User: An asparagine on a loop of RepL, a Clostridium replication and maintenance protein, sits beside exposed isoleucines and hydrogen-bonds to a designed minibinder. How do mutations in that binder change the fit?

Target: MENLECMISDEALVEHIIQSINLKGNQKIKVLKFLIENRNKENLIIMTQKEISQKCNVGSQTVARTVKTLQNAKFLIRIINGTYEIKLA

Starting binder: NGGNMVEFKVRVRVLDPEADPRDVFGAFIRFAAKIEQENPGKIEVEDLAVLEEDILELLIRATPKVARRAKKLLREFAEKHGIEMEVED

Here is the predicted structure of the unmutated complex.
Amino acid sequence: MENLECMISDEALVEHIIQSINLKGNQKIKVLKFLIENRNKENLIIMTQKEISQKCNVGSQTVARTVKTLQNAKFLIRIINGTYEIKLA
Amino acid sequence: NGGNMVEFKVRVRVLDPEADPRDVFGAFIRFAAKIEQENPGKIEVEDLAVLEEDILELLIRATPKVARRAKKLLREFAEKHGIEMEVED
Repeated sequence: MENLECMISDEALVEHIIQSINLKGNQKIKVLKFLIENRNKENLIIMTQKEISQKCNVGSQTVARTVKTLQNAKFLIRIINGTYEIKLA
Repeated sequence: NGGNMVEFKVRVRVLDPEADPRDVFGAFIRFAAKIEQENPGKIEVEDLAVLEEDILELLIRATPKVARRAKKLLREFAEKHGIEMEVED
């Protein structure tokens, strides 16, 4: 089995967040999926928005809007420039 | 007044081959974030880059006094946690 620390799959987590904030748009969902997939075990994403944009192949404006939406909904917190924490209730 | 800021780079390499570098980067980043929070307006991590799988670089801007203290605190943290650290001014 998966370890005791992982209670939810990446896909289920993405779907939970999409539904919680009614996230719309294929590109925004692509960004969200990328963030979830690239978090470390403490839910940190160590990546600038420029790097997210490049690796996701999504425009920087859409990345910025997605991050802001997630921050406003308290699913994402900026730790420093270039590092975000995913918060799960 | 000492409104002037200095910039410096901190480059860290994860020495433990069994550790996931992203988790070690996360611990270092959280400590840097704590220094930011304790010195509001006097220090900011402006940028970060993952230069190699096991090498993180932070670009830090701080007042001269806080820069000296931050370098010392970050070096002490790195020494305790098996991280090789260099400062580039």

Expert: The structures and binding effects here are all computed, and only experiments could confirm them. That asparagine is the target's Asn81, which meets Glu44 and Val45 on the binder's second strand. From the binder's first helix, Ile29 rests against the target's Ile46, Ile80 and Thr83, while Asp23 and Arg30 form salt bridges with the target's Lys41 and Glu85, respectively. Each variant is compared with the baseline, the best design so far.

User: What does Ile29Met + Ala33Asp + Leu48Phe do?

Expert: It brings a large predicted loss. The original residues all make nonpolar contacts, Ala33 with the target's Ile79 and Leu48 with its Ile46 and Gly82. The variant has no reliable docked position, so the damage cannot be traced to one mutation.

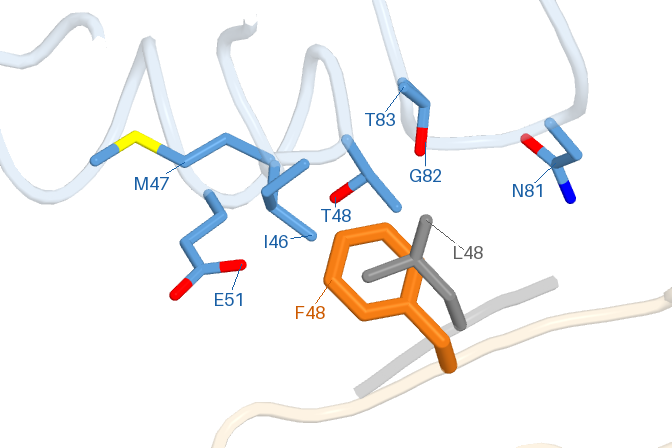
Leu48Phe near the target's Ile46 and Gly82, with the old side chain gray, the new one orange and target residues blue. Only one of the repeated predictions is pictured each time, with dashes for its possible hydrogen bonds; a bond that most other predictions lack is treated as absent in the text.

User: And Ala33Gly alone?

Expert: This is predicted to bind more tightly and becomes the baseline. Without its methyl group, helix position 33 only grazes the target's Ile79 and Ile80, while binder Glu36 gains a salt bridge with the target's Arg78. The smaller residue may let the helix settle where those charges can pair.

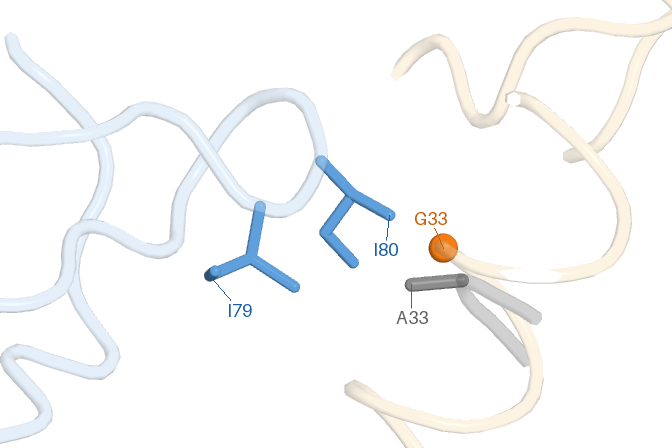
Ala33Gly beside the target's Ile79 and Ile80.

User: What about Glu46Leu, on the second strand?

Expert: Predicted binding is essentially unchanged, so the baseline stays. Glutamate and leucine both merely brush the target's Asn81.

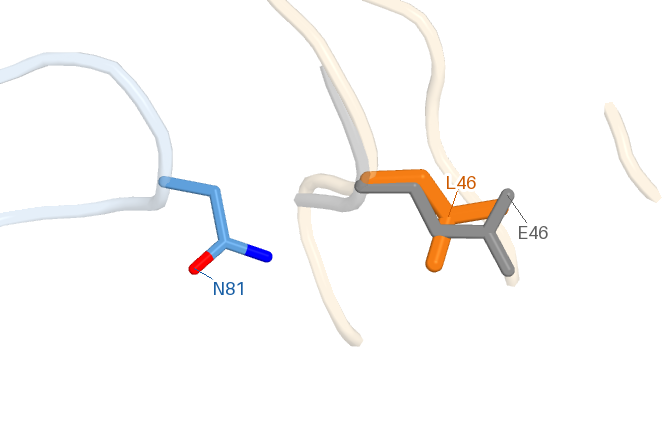
Glu46Leu near the target's Asn81.

User: How does Asp23Ala + Gly26Ala fare?

Expert: It is predicted to bind far more weakly. Alanine cannot keep Asp23's salt bridge with the target's Lys41, and position 26, once skimming the target's Leu44 and Ile46, now leans on its Glu42. Binder Arg22 also loses its backbone hydrogen bond to the target's Asn40, and Arg30 leaves Leu44. The helix seems to shift, though either mutation could be responsible.

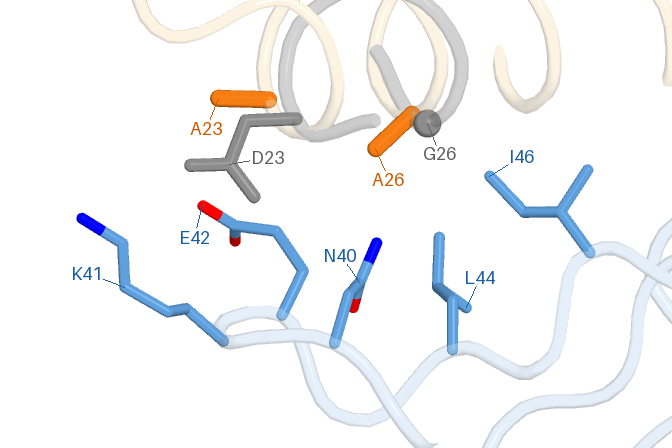
Asp23Ala + Gly26Ala near the target's Lys41, Glu42, Leu44 and Ile46.

User: Suppose the mutations are Arg22Glu + Glu36Ala + Glu46Leu?

Expert: The result is a large predicted loss. Position 22 loses its bond to the target's Asn40, and Ala36 cannot pair with its Arg78. Leu46's backbone bonds to the target's Asn81, but binder Glu44 and Val45 let go of it. Binder Asp20 gains a salt bridge with the target's Lys41, while Asp23 lies unfavorably near its Glu42. Since Glu46Leu alone is neutral, the helix mutations are the likelier causes.

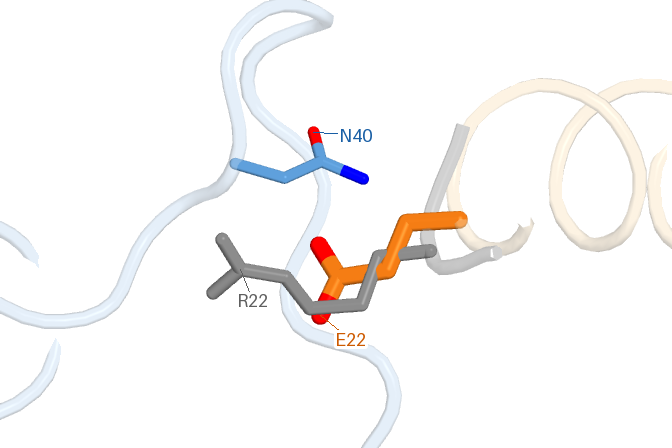
Arg22Glu beside the target's Asn40.

User: What happens with Glu36Gly + Glu44Asp + Leu48His?

Expert: Predicted binding is much weaker, and no dependable complex emerges. The mutations remove the partner of the target's Arg78, shorten the side chain reaching its Asn81, and put a polar ring by its Ile46. Any of these could contribute.

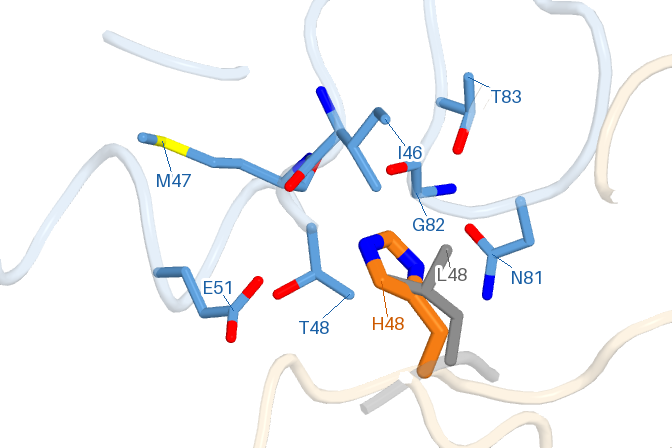
Leu48His near the target's Ile46, Thr48 and Gly82.

User: And Lys9Tyr + Arg22Leu + Val50Lys?

Expert: Together they give a predicted gain and form the new baseline. Val50 hardly reaches the target's Ile46, whereas Lys50 hydrogen-bonds to that residue's backbone and forms a salt bridge with the target's Glu51. Leu22 keeps the backbone bond to the target's Asn40, and position 9 stays off the interface. Along the strand, binder Val45 and Asp47 now bond backbone to backbone with the target's Asn81, while Leu48 loses its packing. Lys50 is a plausible cause, but it is not tested alone.

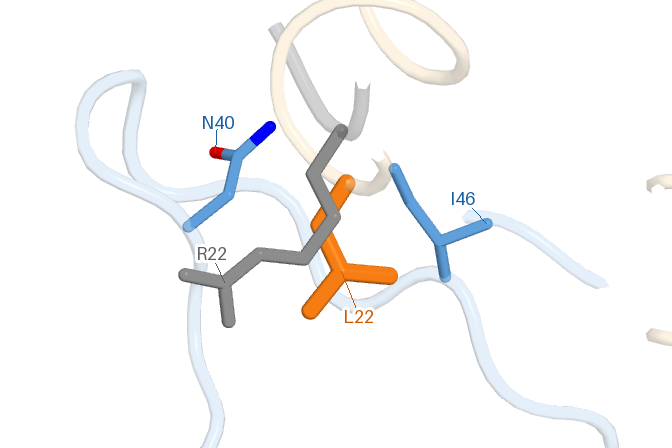
Arg22Leu near the target's Asn40 and Ile46.

User: Where does Glu44Phe + Leu48Thr lead?

Expert: To a large predicted loss. Phenylalanine cannot replace Glu44's hydrogen bond to the target's Asn81, and binder Glu46 and Asp47 lose their hold on that loop too. Position 48 goes from a glancing contact with the target's Thr48 to packing against its Ile80, apparently too little compensation.

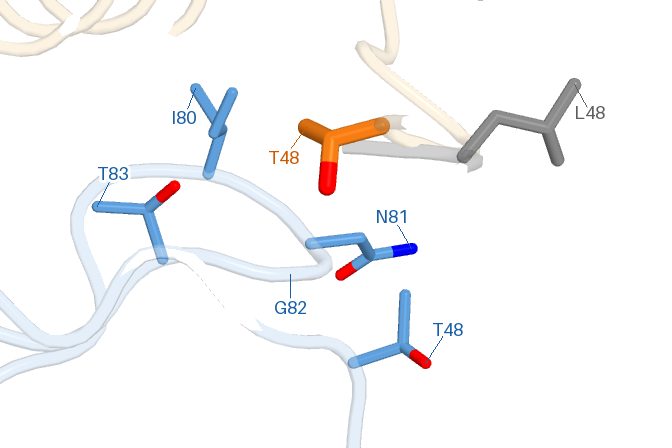
Leu48Thr near the target's Thr48, Ile80 and Gly82.

User: What does Leu48Phe do by itself?

Expert: It is predicted to bind more weakly. The ring reaches much more of the target than leucine does here, covering Ile46, Met47, Thr48 and Gly82. However, binder Val45 and Asp47 lose their backbone pairing with the target's Asn81, though Glu46 gains a backbone bond to it. The extra bulk may push the strand out of alignment.

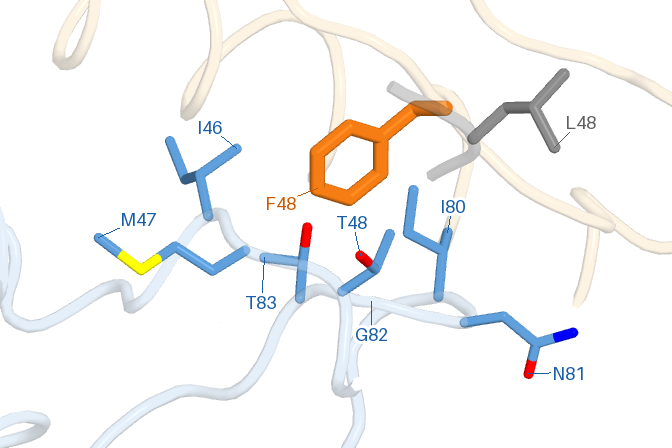
Leu48Phe against the target's Ile46, Met47, Thr48 and Gly82.

User: What if Glu36Arg reverses that helix charge?

Expert: That is a predicted loss. Arg36 hydrogen-bonds to the backbone of the target's Ile79 but gives up the salt bridge with its Arg78, which suggests an acid suits this spot better. Binder Asp47 also loses a bond to the target's Thr83 and approaches its similarly charged Glu51.

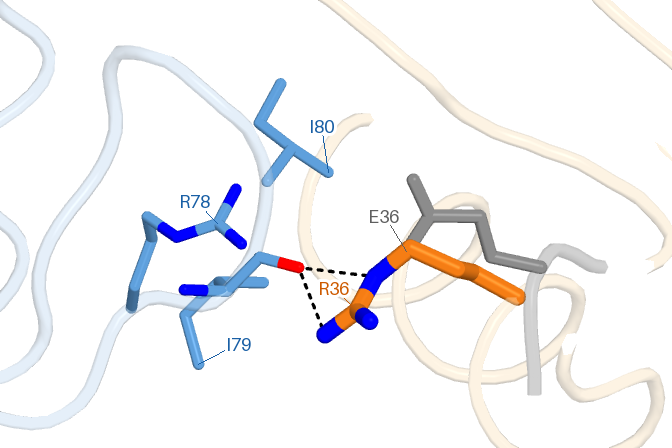
Glu36Arg beside the target's Arg78 and Ile79.

User: How about Val45Phe + Leu48Ala + Leu56Met?

Expert: Weaker binding is predicted. Phe45 keeps valine's contacts with the target's Ile80 and Asn81, while positions 48 and 56 lose their faint touches on its Thr48 and Ile46. Binder Asp47 again leaves the target's Thr83 and nears its Glu51. These modest changes single out no one mutation.

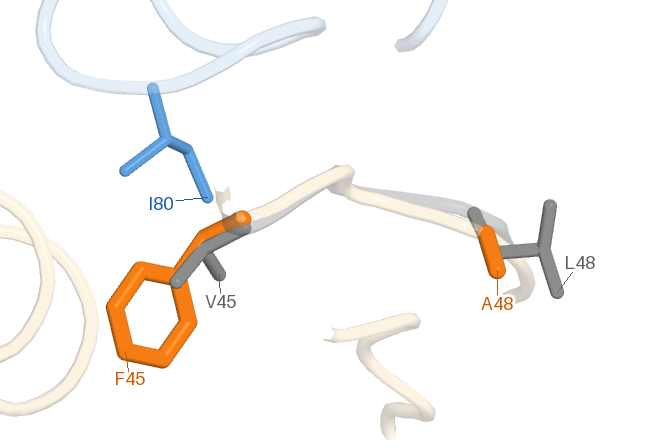
Val45Phe + Leu48Ala with the target's Ile80.

User: And Glu46Leu + His81Asn?

Expert: This pair is predicted to bind more tightly and becomes the baseline. The binder's position 81, on its second helix, makes no lasting contact either way, and Leu46 touches the target's Asn81 more lightly than glutamate does. The strand trades its backbone pairing for Val45's earlier bond to that asparagine, and Leu48 packs against the target's Ile46 and Gly82 again. That packing may help, but the contacts do not clearly explain the gain, and Glu46Leu alone is neutral on an earlier baseline.

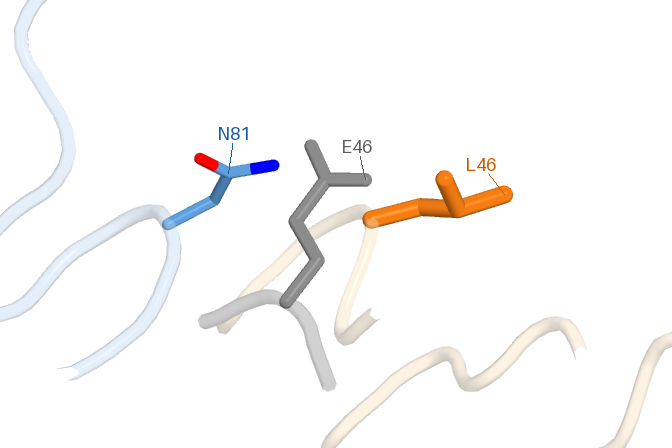
Glu46Leu next to the target's Asn81.

User: What comes of Glu44Arg + Asp47Tyr + Leu48Tyr?

Expert: A large predicted loss. Tyr48 keeps leucine's packing, adds the target's Ile80, and hydrogen-bonds to its Met47, Gly82 and Thr83, while Tyr47 loses aspartate's light touch on the target's Thr48. Arg44 still bonds to the target's Asn81 but puts positive charge near its Arg78. Repulsion or crowding may outweigh the added contacts.

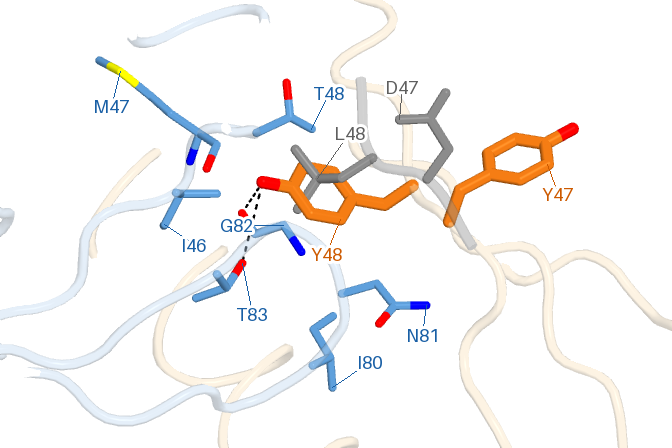
Leu48Tyr + Asp47Tyr near the target's Ile46, Met47, Gly82 and Thr83.

User: What about Ala27Arg + Glu53Pro + Glu88Arg?

Expert: Predicted binding stays about level, and the baseline is kept. These helix, loop and strand positions make no persistent target contact before or after.

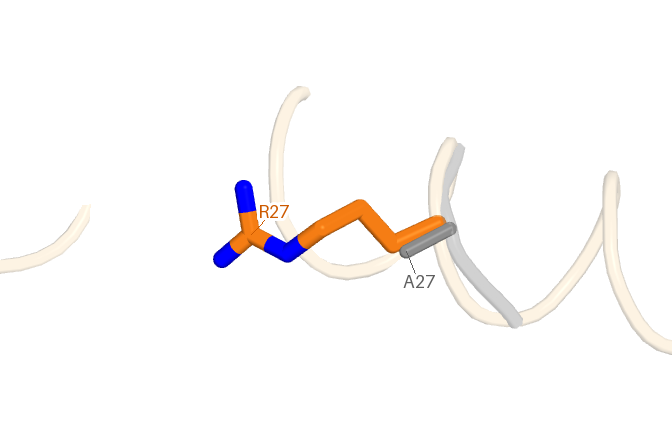
Ala27Arg, with no target residue close enough to be drawn.

User: Does Leu22Thr make a difference?

Expert: Yes, it is predicted to bind more weakly. The backbone bond to the target's Asn40 disappears, leaving slight contact with that residue and its Ile46. Threonine branches close to the backbone and suits helices less well than leucine, so it may disturb the local geometry.

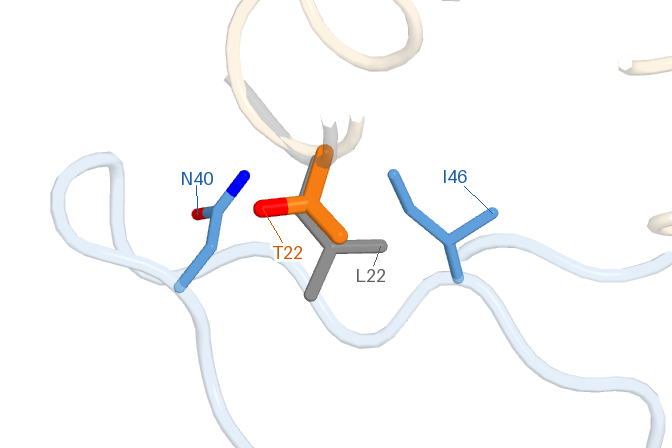
Leu22Thr near the target's Asn40 and Ile46.

User: And Ile29Asp?

Expert: The predicted loss is large, with no trustworthy binding position. Ile29 nestles among the target's Ile46, Ile80 and Thr83. Aspartate would remove that hydrophobic packing and probably bury an unpaired charge.

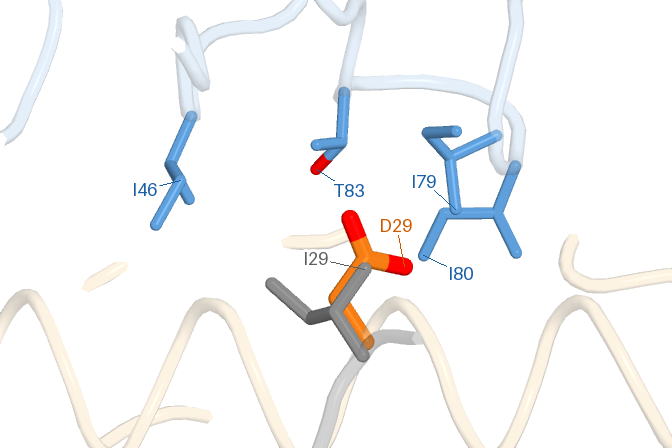
Ile29Asp, laid onto the baseline's pose, among the target's Ile46, Ile80 and Thr83.

User: How does Leu22Arg + Lys42Leu + Lys50Ile turn out?

Expert: It is predicted to bind much more weakly. Ile50 cannot make lysine's bonds to the target's Ile46 backbone and Glu51, although it ends a like-charge approach to its Lys55. Loop position 42 stays out of contact. Arg22 loses the bond to the target's Asn40, yet arginine makes it in the starting design, so the surrounding sequence seems to matter. Losing Lys50 is a likely contributor.

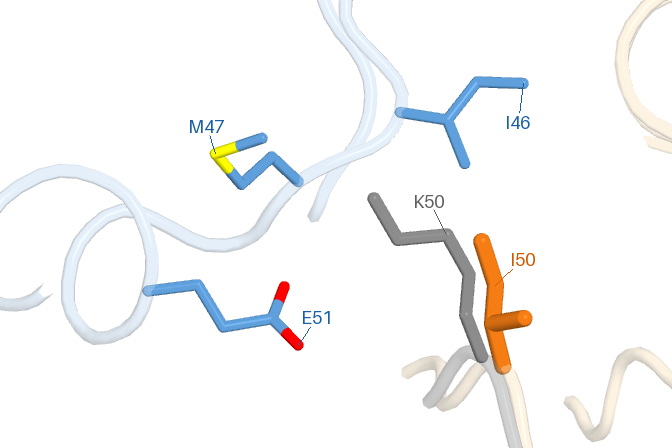
Lys50Ile near the target's Ile46, Met47 and Glu51.

User: Which design is best overall, and what does this target want?

Expert: The best carries Lys9Tyr + Arg22Leu + Ala33Gly + Glu46Leu + Val50Lys + His81Asn. It is predicted to bind far more tightly than the start, with a confidently modelled interface.

Final binder: NGGNMVEFYVRVRVLDPEADPLDVFGAFIRFAGKIEQENPGKIEVLDLAKLEEDILELLIRATPKVARRAKKLLREFAEKNGIEMEVED

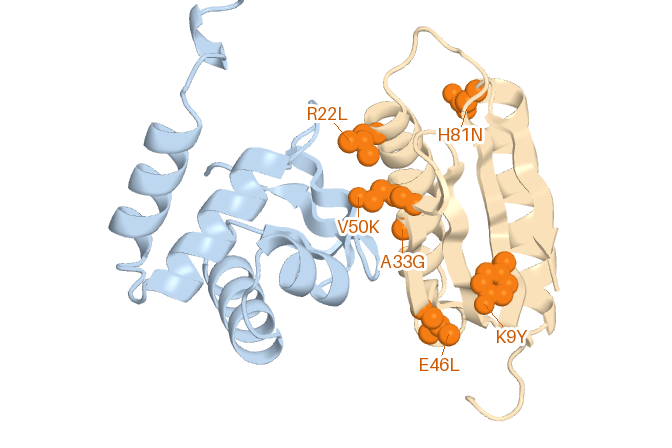
The final complex, with the target pale blue, the binder pale orange and side chains that differ from the start as orange spheres.

The predictions favor a hydrophobic center, with binder Ile29, Val45 and Leu48 covering the target's surface around Ile46, Ile80 and Gly82, and a tiny glycine at binder position 33. Around it they favor matched charges: binder Glu36 for the target's Arg78, Lys50 for its Glu51, and Arg30 for its Glu85, though Arg30 is never varied. They also favor keeping Asp23 by the target's Lys41, Leu22's backbone bonded to its Asn40, and Glu44 and Val45 bonded to its Asn81. The support for Asp23, Glu44, Val45 and Lys50 comes only from combined mutations.

The predictions disfavor an acid at binder position 29, threonine at 22, positive charge facing the target's Arg78, and aromatic rings at binder position 48, even when those rings add contacts.